Shaping a nanobody against a LysR substrate-binding domain

The starting design is a 121-residue nanobody with no settled position on its target, a LysR substrate-binding domain-containing protein from Nocardioidaceae. Nothing here rests on experiment: the structures and binding outcomes are all computed predictions.

The target sequence: MDQMRVAFVPGVTPDKWKKVWWEKNPRIRFELIPIQEDVQRSVLDDGTADMVIARLPVDLDSPAPLHCVRLYDEVQVVVAAKEHFVAAVEDQDVVAMADLDGEQLVQPHPSGWTPSADQLSFPEMSVKDAIEVAASGTGIVIVPMSIARLHHRKDVVQRAVDLEPTNVALIWLRDADSPVHQDFVGVARGRRAGSSRG

The starting nanobody: QVQLVESGGGMVQPGGSLRLSCAASGFTFRVSDMHWVRRAPGKGPEWVSTIIPKIGFISYADSVEGRFTISRDNAKNTLYLQMNSLKPEDTALYYCAKYARRPFERPHFYWGQGTQVTVSS

Predicted complex (target, then binder):
């Protein structure tokens, strides 16, 4: 193969991997394709991308089997108005999910966790809009820290919560595996020449 | 301090209409999310409708969708609930509500005294 198209989901910043790729593979065309999570599997199946930097879980078996290499974990955070009591929690401390049982959850969380308080019916909305609702004081949003940072606002705070981290992984079709795919696996897991640990 | 005063309730025949009002003071009304909640005799609170100005969103409970309309007049600091095609099961004490957070406190609803709606033959 003479090109590598890598799709990536929101909150991933693949630019330093692109730099290392160009240093090692200057003759192979390389393209980064921003996507949403809801298509992170299908872009492999329809040939839009050769690899995806995805957020697990992903169906690894159907319609065709995938390779999956875990890259890093992401801390989950509660995003709330800056007047919210979570703002009194020190930045390094973790908010227990039980302390959020009285809250309004603006978007369903993938873990299935929901506050015990009776819930308002929020519309389906973007994470950006959900964080704007949280800024107004009506509810909270729980997302990976990278997503909270992507939609940063001066009128909210974010604090770590005691949910299991989410996982970012590199996925690709098993039947399409090639030396070029393995080169990018090495880039994503390794260090580029001359770089410091960071 | 937050104050909410509901009015416009009364007795009406099935199929009739009423318009509830909620006069608000003590906070910045035009940017605040506002809600209608009702409590039927012998039942707990039932959430009725929400308006979120920042994203232009309006939501209704399934039991009232298509019959009730929430609206607001920011110049008058007033929230409204237009209730059409009223049914006996709509009989309840109706409250407007503001979901509020004080610094370093758990959230709660501010609501007024309520206004009674009675739908009967």
């Amino acid at each position: 193969m003479d090109q590598m198209r890598v799709a990536f989901v929101p909150g991933v910043t693949p630019d330093k991997w692109k730099k290392v790729w160009w240093e090692k593979n200057p003759r192979i065309r390389f393209e980064l394709i921003p996507i949403q999570e809801d298509v992170q599997r299908s872009v492999l199946d329809d040939g839009t991308a050769d690899m995806v930097i995805a957020r697990l879980p992903v169906d690894l078996d159907s319609p065709a089997p995938l390779h999956c290499v875990r890259l890093y974990d992401e801390v989950q955070v509660v995003v709330a108005a800056k007047e919210h009591f979570v703002a009194a929690v020190e930045d390094q401390d973790v908010v227990a999910m039980a302390d959020l049982d009285g809250e309004q959850l603006v978007q369903p969380h993938p873990s299935g966790w929901t506050p015990s308080a009776d819930q308002l019916s929020f519309p389906e909305m973007s994470v950006k809009d959900a964080i704007e609702v949280a800024a107004s004081g009506t509810g909270i949003v729980i997302v990976p820290m990278s997503i909270a940072r992507l939609h940063h606002r001066k009128d909210v705070v974010q604090r770590a919560v005691d949910l299991e981290p989410t996982n970012v992984a590199l996925i690709w079709l098993r039947d399409a595996d090639s030396p070029v795919h393995q080169d990018f696996v090495g880039v994503a897991r390794g260090r580029r020449a001359g770089s410091s640990r960071g | 301090q937050v104050q909410l005063v509901e009015s416009g309730g009364g007795m009406v025949q099935p199929g009739g209409s009423l318009r509830l009002s909620c006069a608000a003071s003590g906070f910045t009304f035009r940017v605040s999310d506002m809600h209608w909640v009702r409590r039927a005799p012998g039942k707990g609170p039932e959430w009725v409708s929400t308006i979120i100005p920042k994203i232009g969103f309006i939501s209704y409970a399934d039991s009232v969708e298509g019959r009730f309309t929430i609206s607001r007049d920011n110049a008058k600091n007033t929230l409204y609930l237009q209730m059409n095609s009223l049914k006996p099961e709509d009989t309840a004490l109706y409250y407007c509500a503001k979901y509020a957070r004080r610094p370093f406190e758990r959230p709660h609803f501010y609501w007024g005294q309520g206004t009674q709606v009675t739908v009967s033959s």

Residues are numbered sequentially along each chain, not by an antibody scheme. Every substitution is in the nanobody, whose binding loops are CDR1, CDR2 and CDR3. Each mutant is built from and compared with the best design so far, the incumbent.

What is the net effect of p.Ile55Asn/p.Ser59Arg/p.Glu105Ile? A predicted loss in binding. CDR2 trades a hydrophobic side chain for an amide and gains a positive charge, while CDR3 loses an acid. Neither design docks convincingly, so contacts cannot explain the difference. The starting design stays.

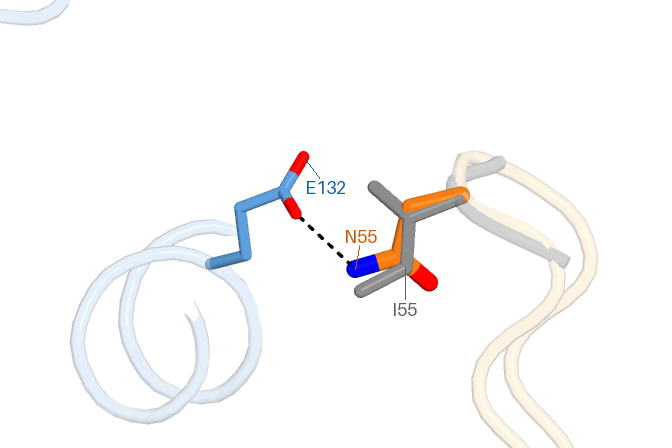
The p.Ile55Asn site near target Glu132, with the old binder laid onto the new pose (old side chain gray, new one orange, target residues blue). The close-ups each come from a single predicted structure, whose polar contacts are dashed; a bond that most other predictions lack is treated as absent in the text.

Is p.Phe57Ile/p.Tyr99Asn/p.Arg106Thr a stronger or weaker binder than the incumbent? Far stronger, by prediction, and a defined pose appears. In CDR2, Ile57 rests against the target's Pro123 and Met125, a good hydrophobic match. In CDR3, Asn99 hydrogen-bonds to target Thr138 and the backbone of Ser136, while Thr106 makes no lasting contact. Trimming three bulky side chains may let the loops settle, though no single substitution can take the credit. This mutant becomes the incumbent.

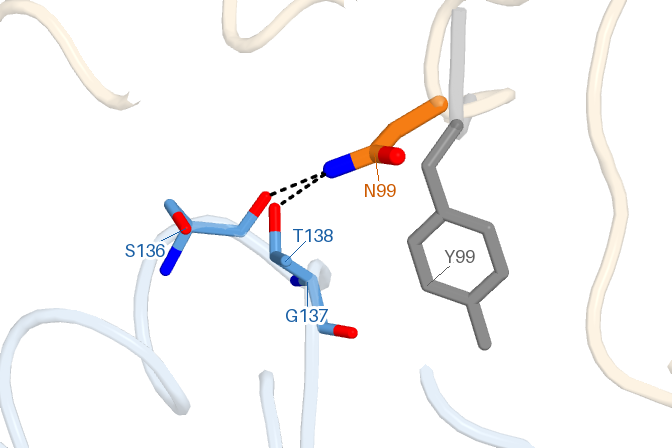
The p.Tyr99Asn site beside target Ser136, Gly137 and Thr138, with the old binder laid onto the new pose.

Would binding suffer with p.Ile52Met/p.Arg101Trp/p.Phe104Met? Yes, predicted binding falls sharply. In the incumbent, Ile52 of CDR2 sits against target Val133. In CDR3, Arg101 forms a salt bridge with target Glu83, and Phe104 bonds to that residue's backbone while covering target Ala87 and Ala88. The mutant has no reliable pose. Tryptophan cannot replace the charge pair, but that is only one possible cause.

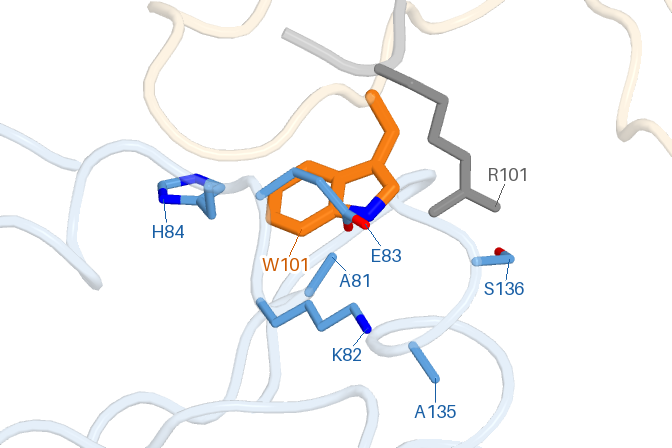
The p.Arg101Trp site near target Glu83, Ala135 and Ser136, with the mutant laid onto the earlier pose.

What is the expected effect of p.Ser59Gly? It is expected to enhance binding. Ser59 in CDR2 leans on target Phe122, whereas glycine only grazes Leu120, Ser121 and Phe122. The nanobody's Glu46 also stops pressing against target Asp118. Removing the side chain may ease the fit, and less contact between two acids could help. Gly59 is carried forward.

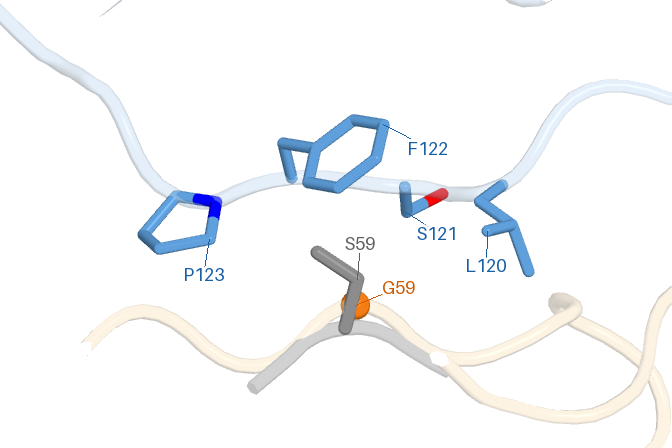
The p.Ser59Gly site beside target Leu120, Ser121, Phe122 and Pro123.

What does p.Phe104Gly do to binding overall? Essentially nothing, in the prediction. This CDR3 position loses its packing against target Ala87 and Ala88 but keeps its backbone hydrogen bond with Glu83. That bond needs no side chain, which may be why the ring is dispensable. The incumbent keeps Phe104.

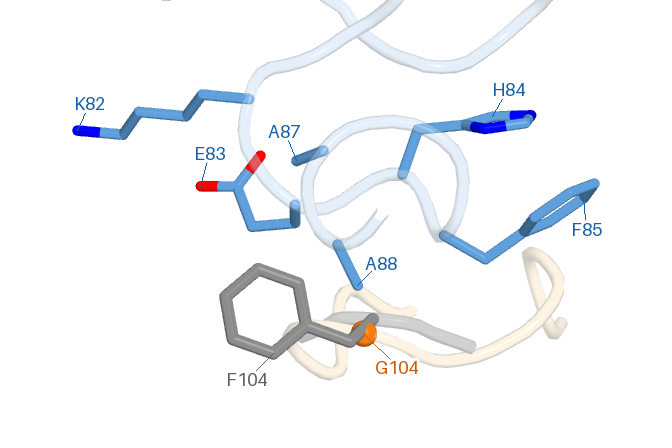
The p.Phe104Gly site with target Glu83, Ala87 and Ala88.

Does p.Lys54Gly/p.Pro103Tyr/p.Glu105Thr bind more strongly or more weakly than the incumbent? Much more weakly, as modelled. Lys54 in CDR2 lies along target Glu132 and forms a salt bridge with it, despite the nearby positive charge of target Arg153. Glycine offers nothing in its place. In CDR3, Tyr103 gains packing and hydrogen bonds at target Glu83 and Gly137, but Thr105 loses the light contacts of Glu105, and Phe104 loses its backbone bond to Glu83. The gains apparently cannot cover the losses.

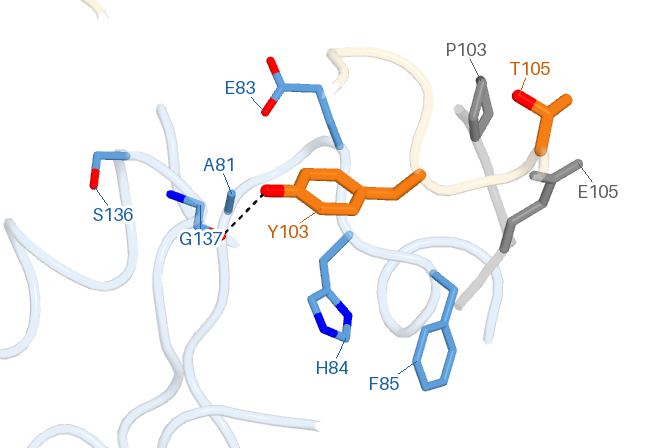
The p.Pro103Tyr/p.Glu105Thr sites near target Glu83, His84, Phe85 and Gly137, with the old binder laid onto the new pose.

If p.His35Arg/p.Ile52Leu/p.Lys54Tyr were made, would binding suffer? Yes, severely, according to the prediction. No dependable pose remains. The substitutions replace His35 of CDR1, which sits against target Thr138, reshape the side chain on target Val133, and remove the charge that pairs with target Glu132. Any of these could be responsible.

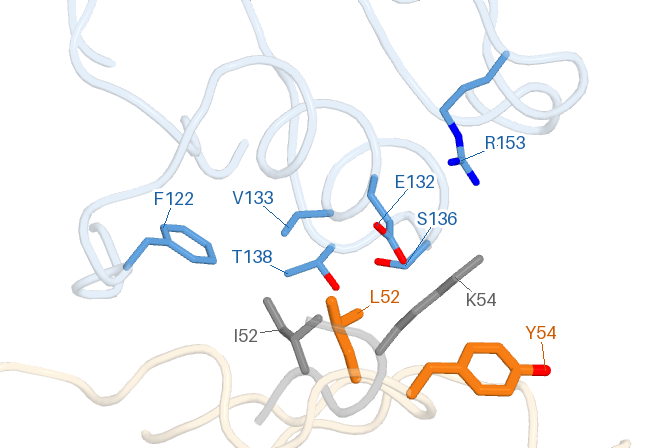
The p.Ile52Leu/p.Lys54Tyr sites with target Phe122, Glu132, Val133 and Arg153.

What should we expect from p.Ile52Leu/p.Ile57Val/p.Ile58Val? Greatly diminished binding is predicted. In the incumbent's CDR2, Ile52 meets target Val133, Ile57 meets Pro123, and Ile58 brushes Ser121 and Pro123. All three stay hydrophobic, yet the mutant cannot be placed with confidence. Leucine moves a branch and valine removes a carbon, so this patch seems to care about shape as well as greasiness.

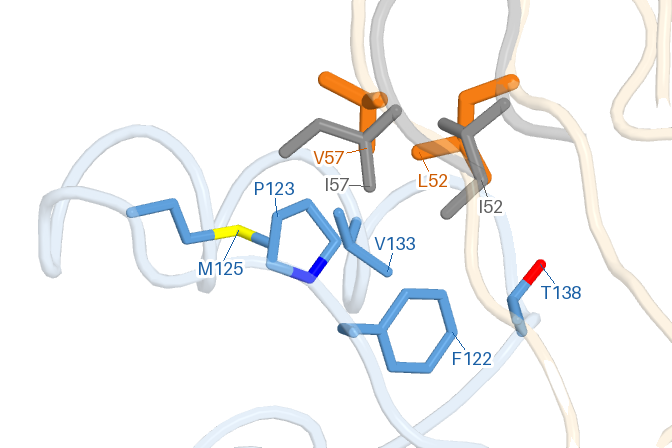
The p.Ile52Leu/p.Ile57Val sites with target Phe122, Pro123, Met125 and Val133.

What is the net result of p.His35Gln/p.Gly59Thr/p.Pro107His? A large computed loss in binding. The incumbent sets His35 against target Thr138 and Pro107 of CDR3 against target His84, while the mutant finds no clear seat. A branched threonine may crowd the spot where Gly59 skims target Leu120 to Phe122, but its effect cannot be separated from the others.

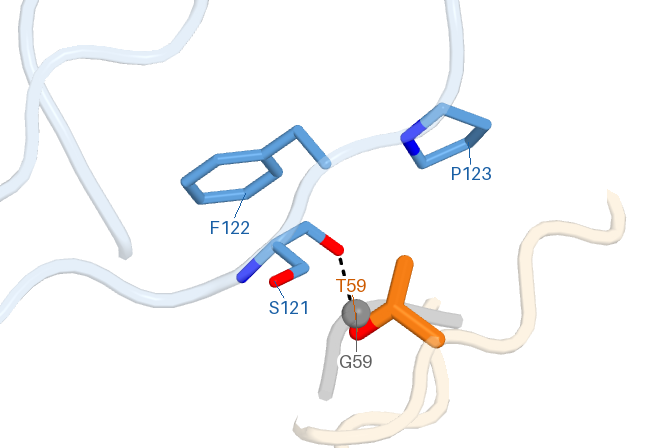
The p.Gly59Thr site beside target Ser121, Phe122 and Pro123.

Is p.Ile55Val/p.Asn99Ser/p.Pro103Leu stronger or weaker than the incumbent? Weaker, the prediction says. Val55 keeps the packing on target Asp129 and Glu132, and Leu103, like the proline, hardly reaches the target. Ser99 still bonds to target Thr138 but not to the Ser136 backbone, perhaps because it is shorter. The pose also shifts: the nanobody's Trp47 meets target Asp118, while Lys54 loses its salt bridge to target Glu132 and Asp62 its hydrogen bond to target Ser121.

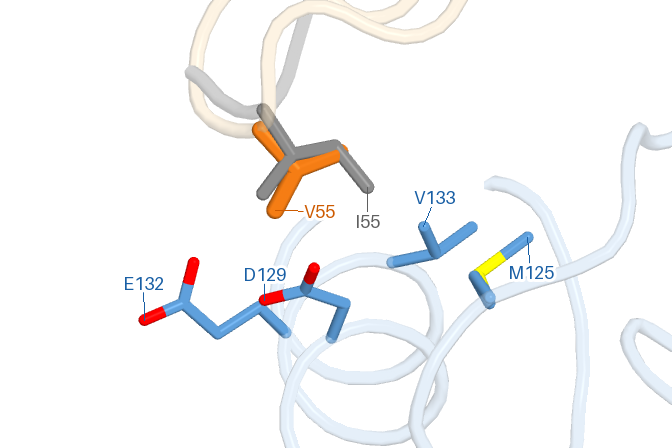
The p.Ile55Val site with target Met125, Asp129, Glu132 and Val133.

Would p.Ile52Thr alone hurt binding? Yes, the predicted damage is large. Threonine branches as isoleucine does, but it is smaller and brings a hydroxyl to a position that faces the target's nonpolar Val133. This one substitution is enough to erase the defined pose, which suggests that Ile52 is a hydrophobic anchor. The earlier methionine and leucine mutants fit that reading, although they carry other changes.

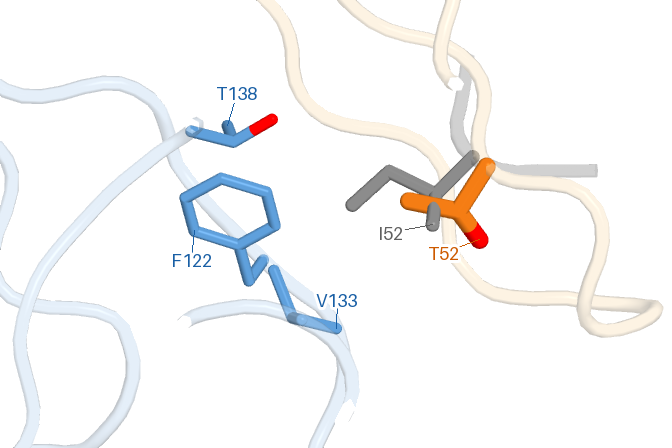
The p.Ile52Thr site with target Phe122, Val133 and Thr138.

How is p.Pro107Arg expected to affect binding? It is expected to leave it about the same. Proline's packing against target His84 gives way to glancing contacts with target Gly102, Glu103, Gln104, Gly137 and Thr138. The arginine forms no salt bridge, and the trade appears even. The incumbent is unchanged.

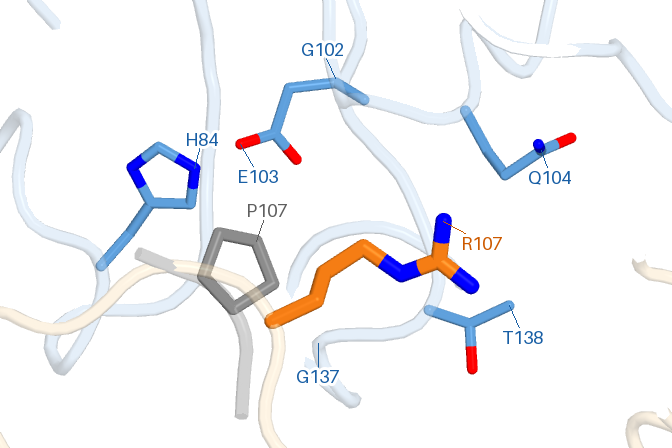
The p.Pro107Arg site with target His84, Glu103, Gln104 and Thr138.

On balance, what does p.Asp33Ser/p.Asn99Tyr/p.Phe104Gly do? It causes a steep loss in predicted binding. Asp33 in CDR1 and Asn99 in CDR3 both hydrogen-bond to target Ser136 and Thr138 in the incumbent, and the mutant has no convincing pose. Since p.Phe104Gly is tolerated alone, the likelier cause is disruption of this shared polar network.

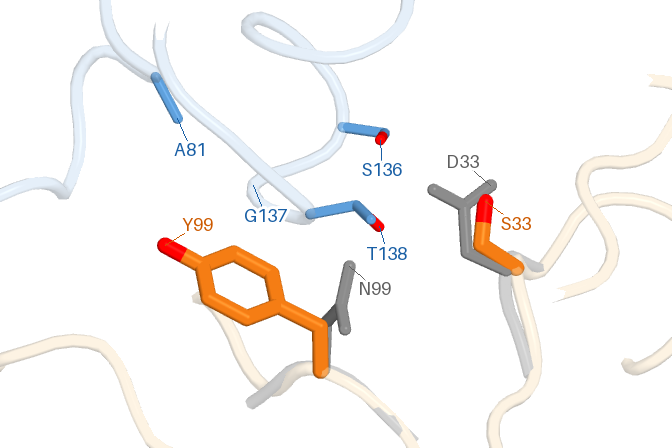
The p.Asp33Ser/p.Asn99Tyr sites near target Ser136, Gly137 and Thr138, with the mutant laid onto the earlier pose.

Does p.Gly59Ser/p.Asn99Tyr/p.Thr106Arg make a stronger or weaker binder? A far weaker one, as computed. All three positions return to their starting residues. Ser59 again leans on target Phe122, and Arg106 gains packing on target Phe85 and a salt bridge with the target's own Asp99. However, the nanobody's Tyr99 merely rests on target Gly137, without asparagine's hydrogen bonds, and Lys54 loses its salt bridge to target Glu132. The new contacts seem a poor exchange for those polar links.

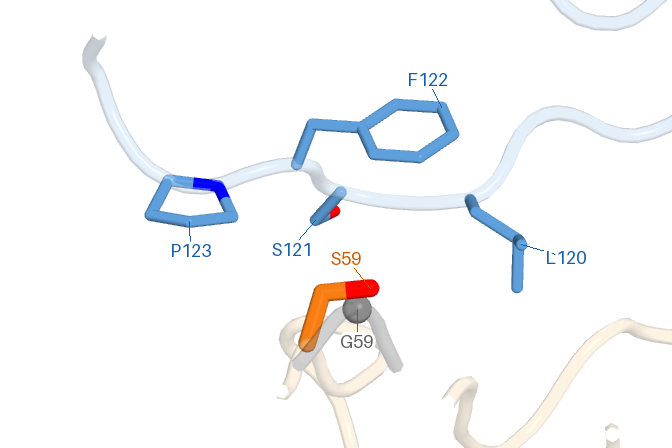
The p.Gly59Ser site beside target Leu120, Ser121, Phe122 and Pro123.

Would binding suffer under p.Phe104Gly/p.Pro107Arg/p.His108Phe? No, it is predicted to improve. Gly104 keeps the backbone bond to target Glu83, Arg107 trades target His84 for the same glancing contacts as before, and position 108 has no persistent target contact as either residue. The first two substitutions are each neutral alone, so the gain may come from Phe108 or from the combination. The contacts do not explain it. All three CDR3 substitutions are kept.

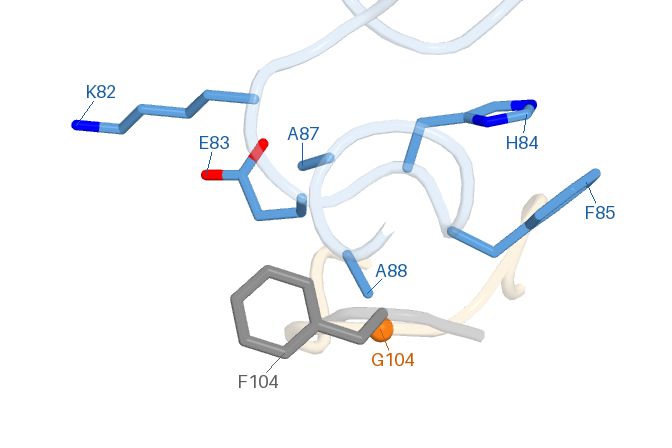
The p.Phe104Gly site among target Glu83, His84, Ala87 and Ala88.

That mutant is the best design overall, carrying p.Phe57Ile/p.Ser59Gly/p.Tyr99Asn/p.Phe104Gly/p.Arg106Thr/p.Pro107Arg/p.His108Phe. It is predicted to bind far better than the start, with moderate confidence in the modelled interface.

Its sequence: QVQLVESGGGMVQPGGSLRLSCAASGFTFRVSDMHWVRRAPGKGPEWVSTIIPKIGIIGYADSVEGRFTISRDNAKNTLYLQMNSLKPEDTALYYCAKNARRPGETRFFYWGQGTQVTVSS

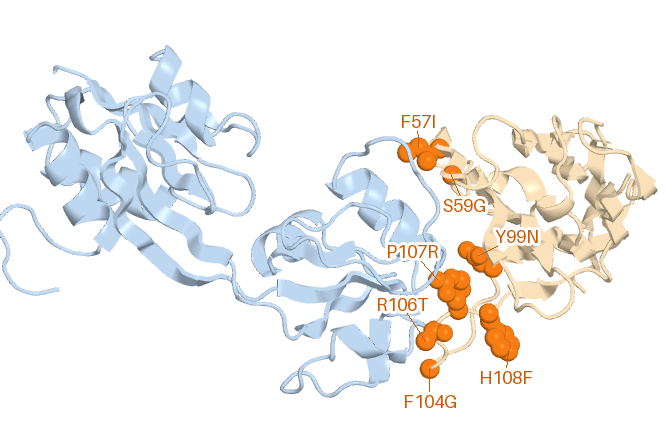
The whole final complex, with the target pale blue, the nanobody pale orange and side chains that differ from the start as orange spheres.

The predictions favor a binder whose CDR2 lays closely fitting aliphatic side chains on the target's Phe122, Pro123, Met125 and Val133. Isoleucine at nanobody position 52 has the most direct support, with isoleucine at 57 alongside and glycine preferred to serine at 59. They also favor compact hydrogen-bonding residues, Asp33 and Asn99, facing target Ser136 and Thr138, with His35 packed beside them. Positive charges at 54 and 101 pair with target Glu132 and Glu83. The evidence for these polar positions and for 57 comes from combined substitutions.

The nanobody's framework adds Trp47 packing and hydrogen bonds from Tyr60 and Asp62 to target Ser121. CDR3 holds target Glu83 partly through its backbone, and positions 104 and 107 each tolerate a very different side chain. The predictions argue against shrinking or reshaping Ile52, placing a bulky ring at 99, and giving up the Lys54 salt bridge, even when new contacts appear elsewhere.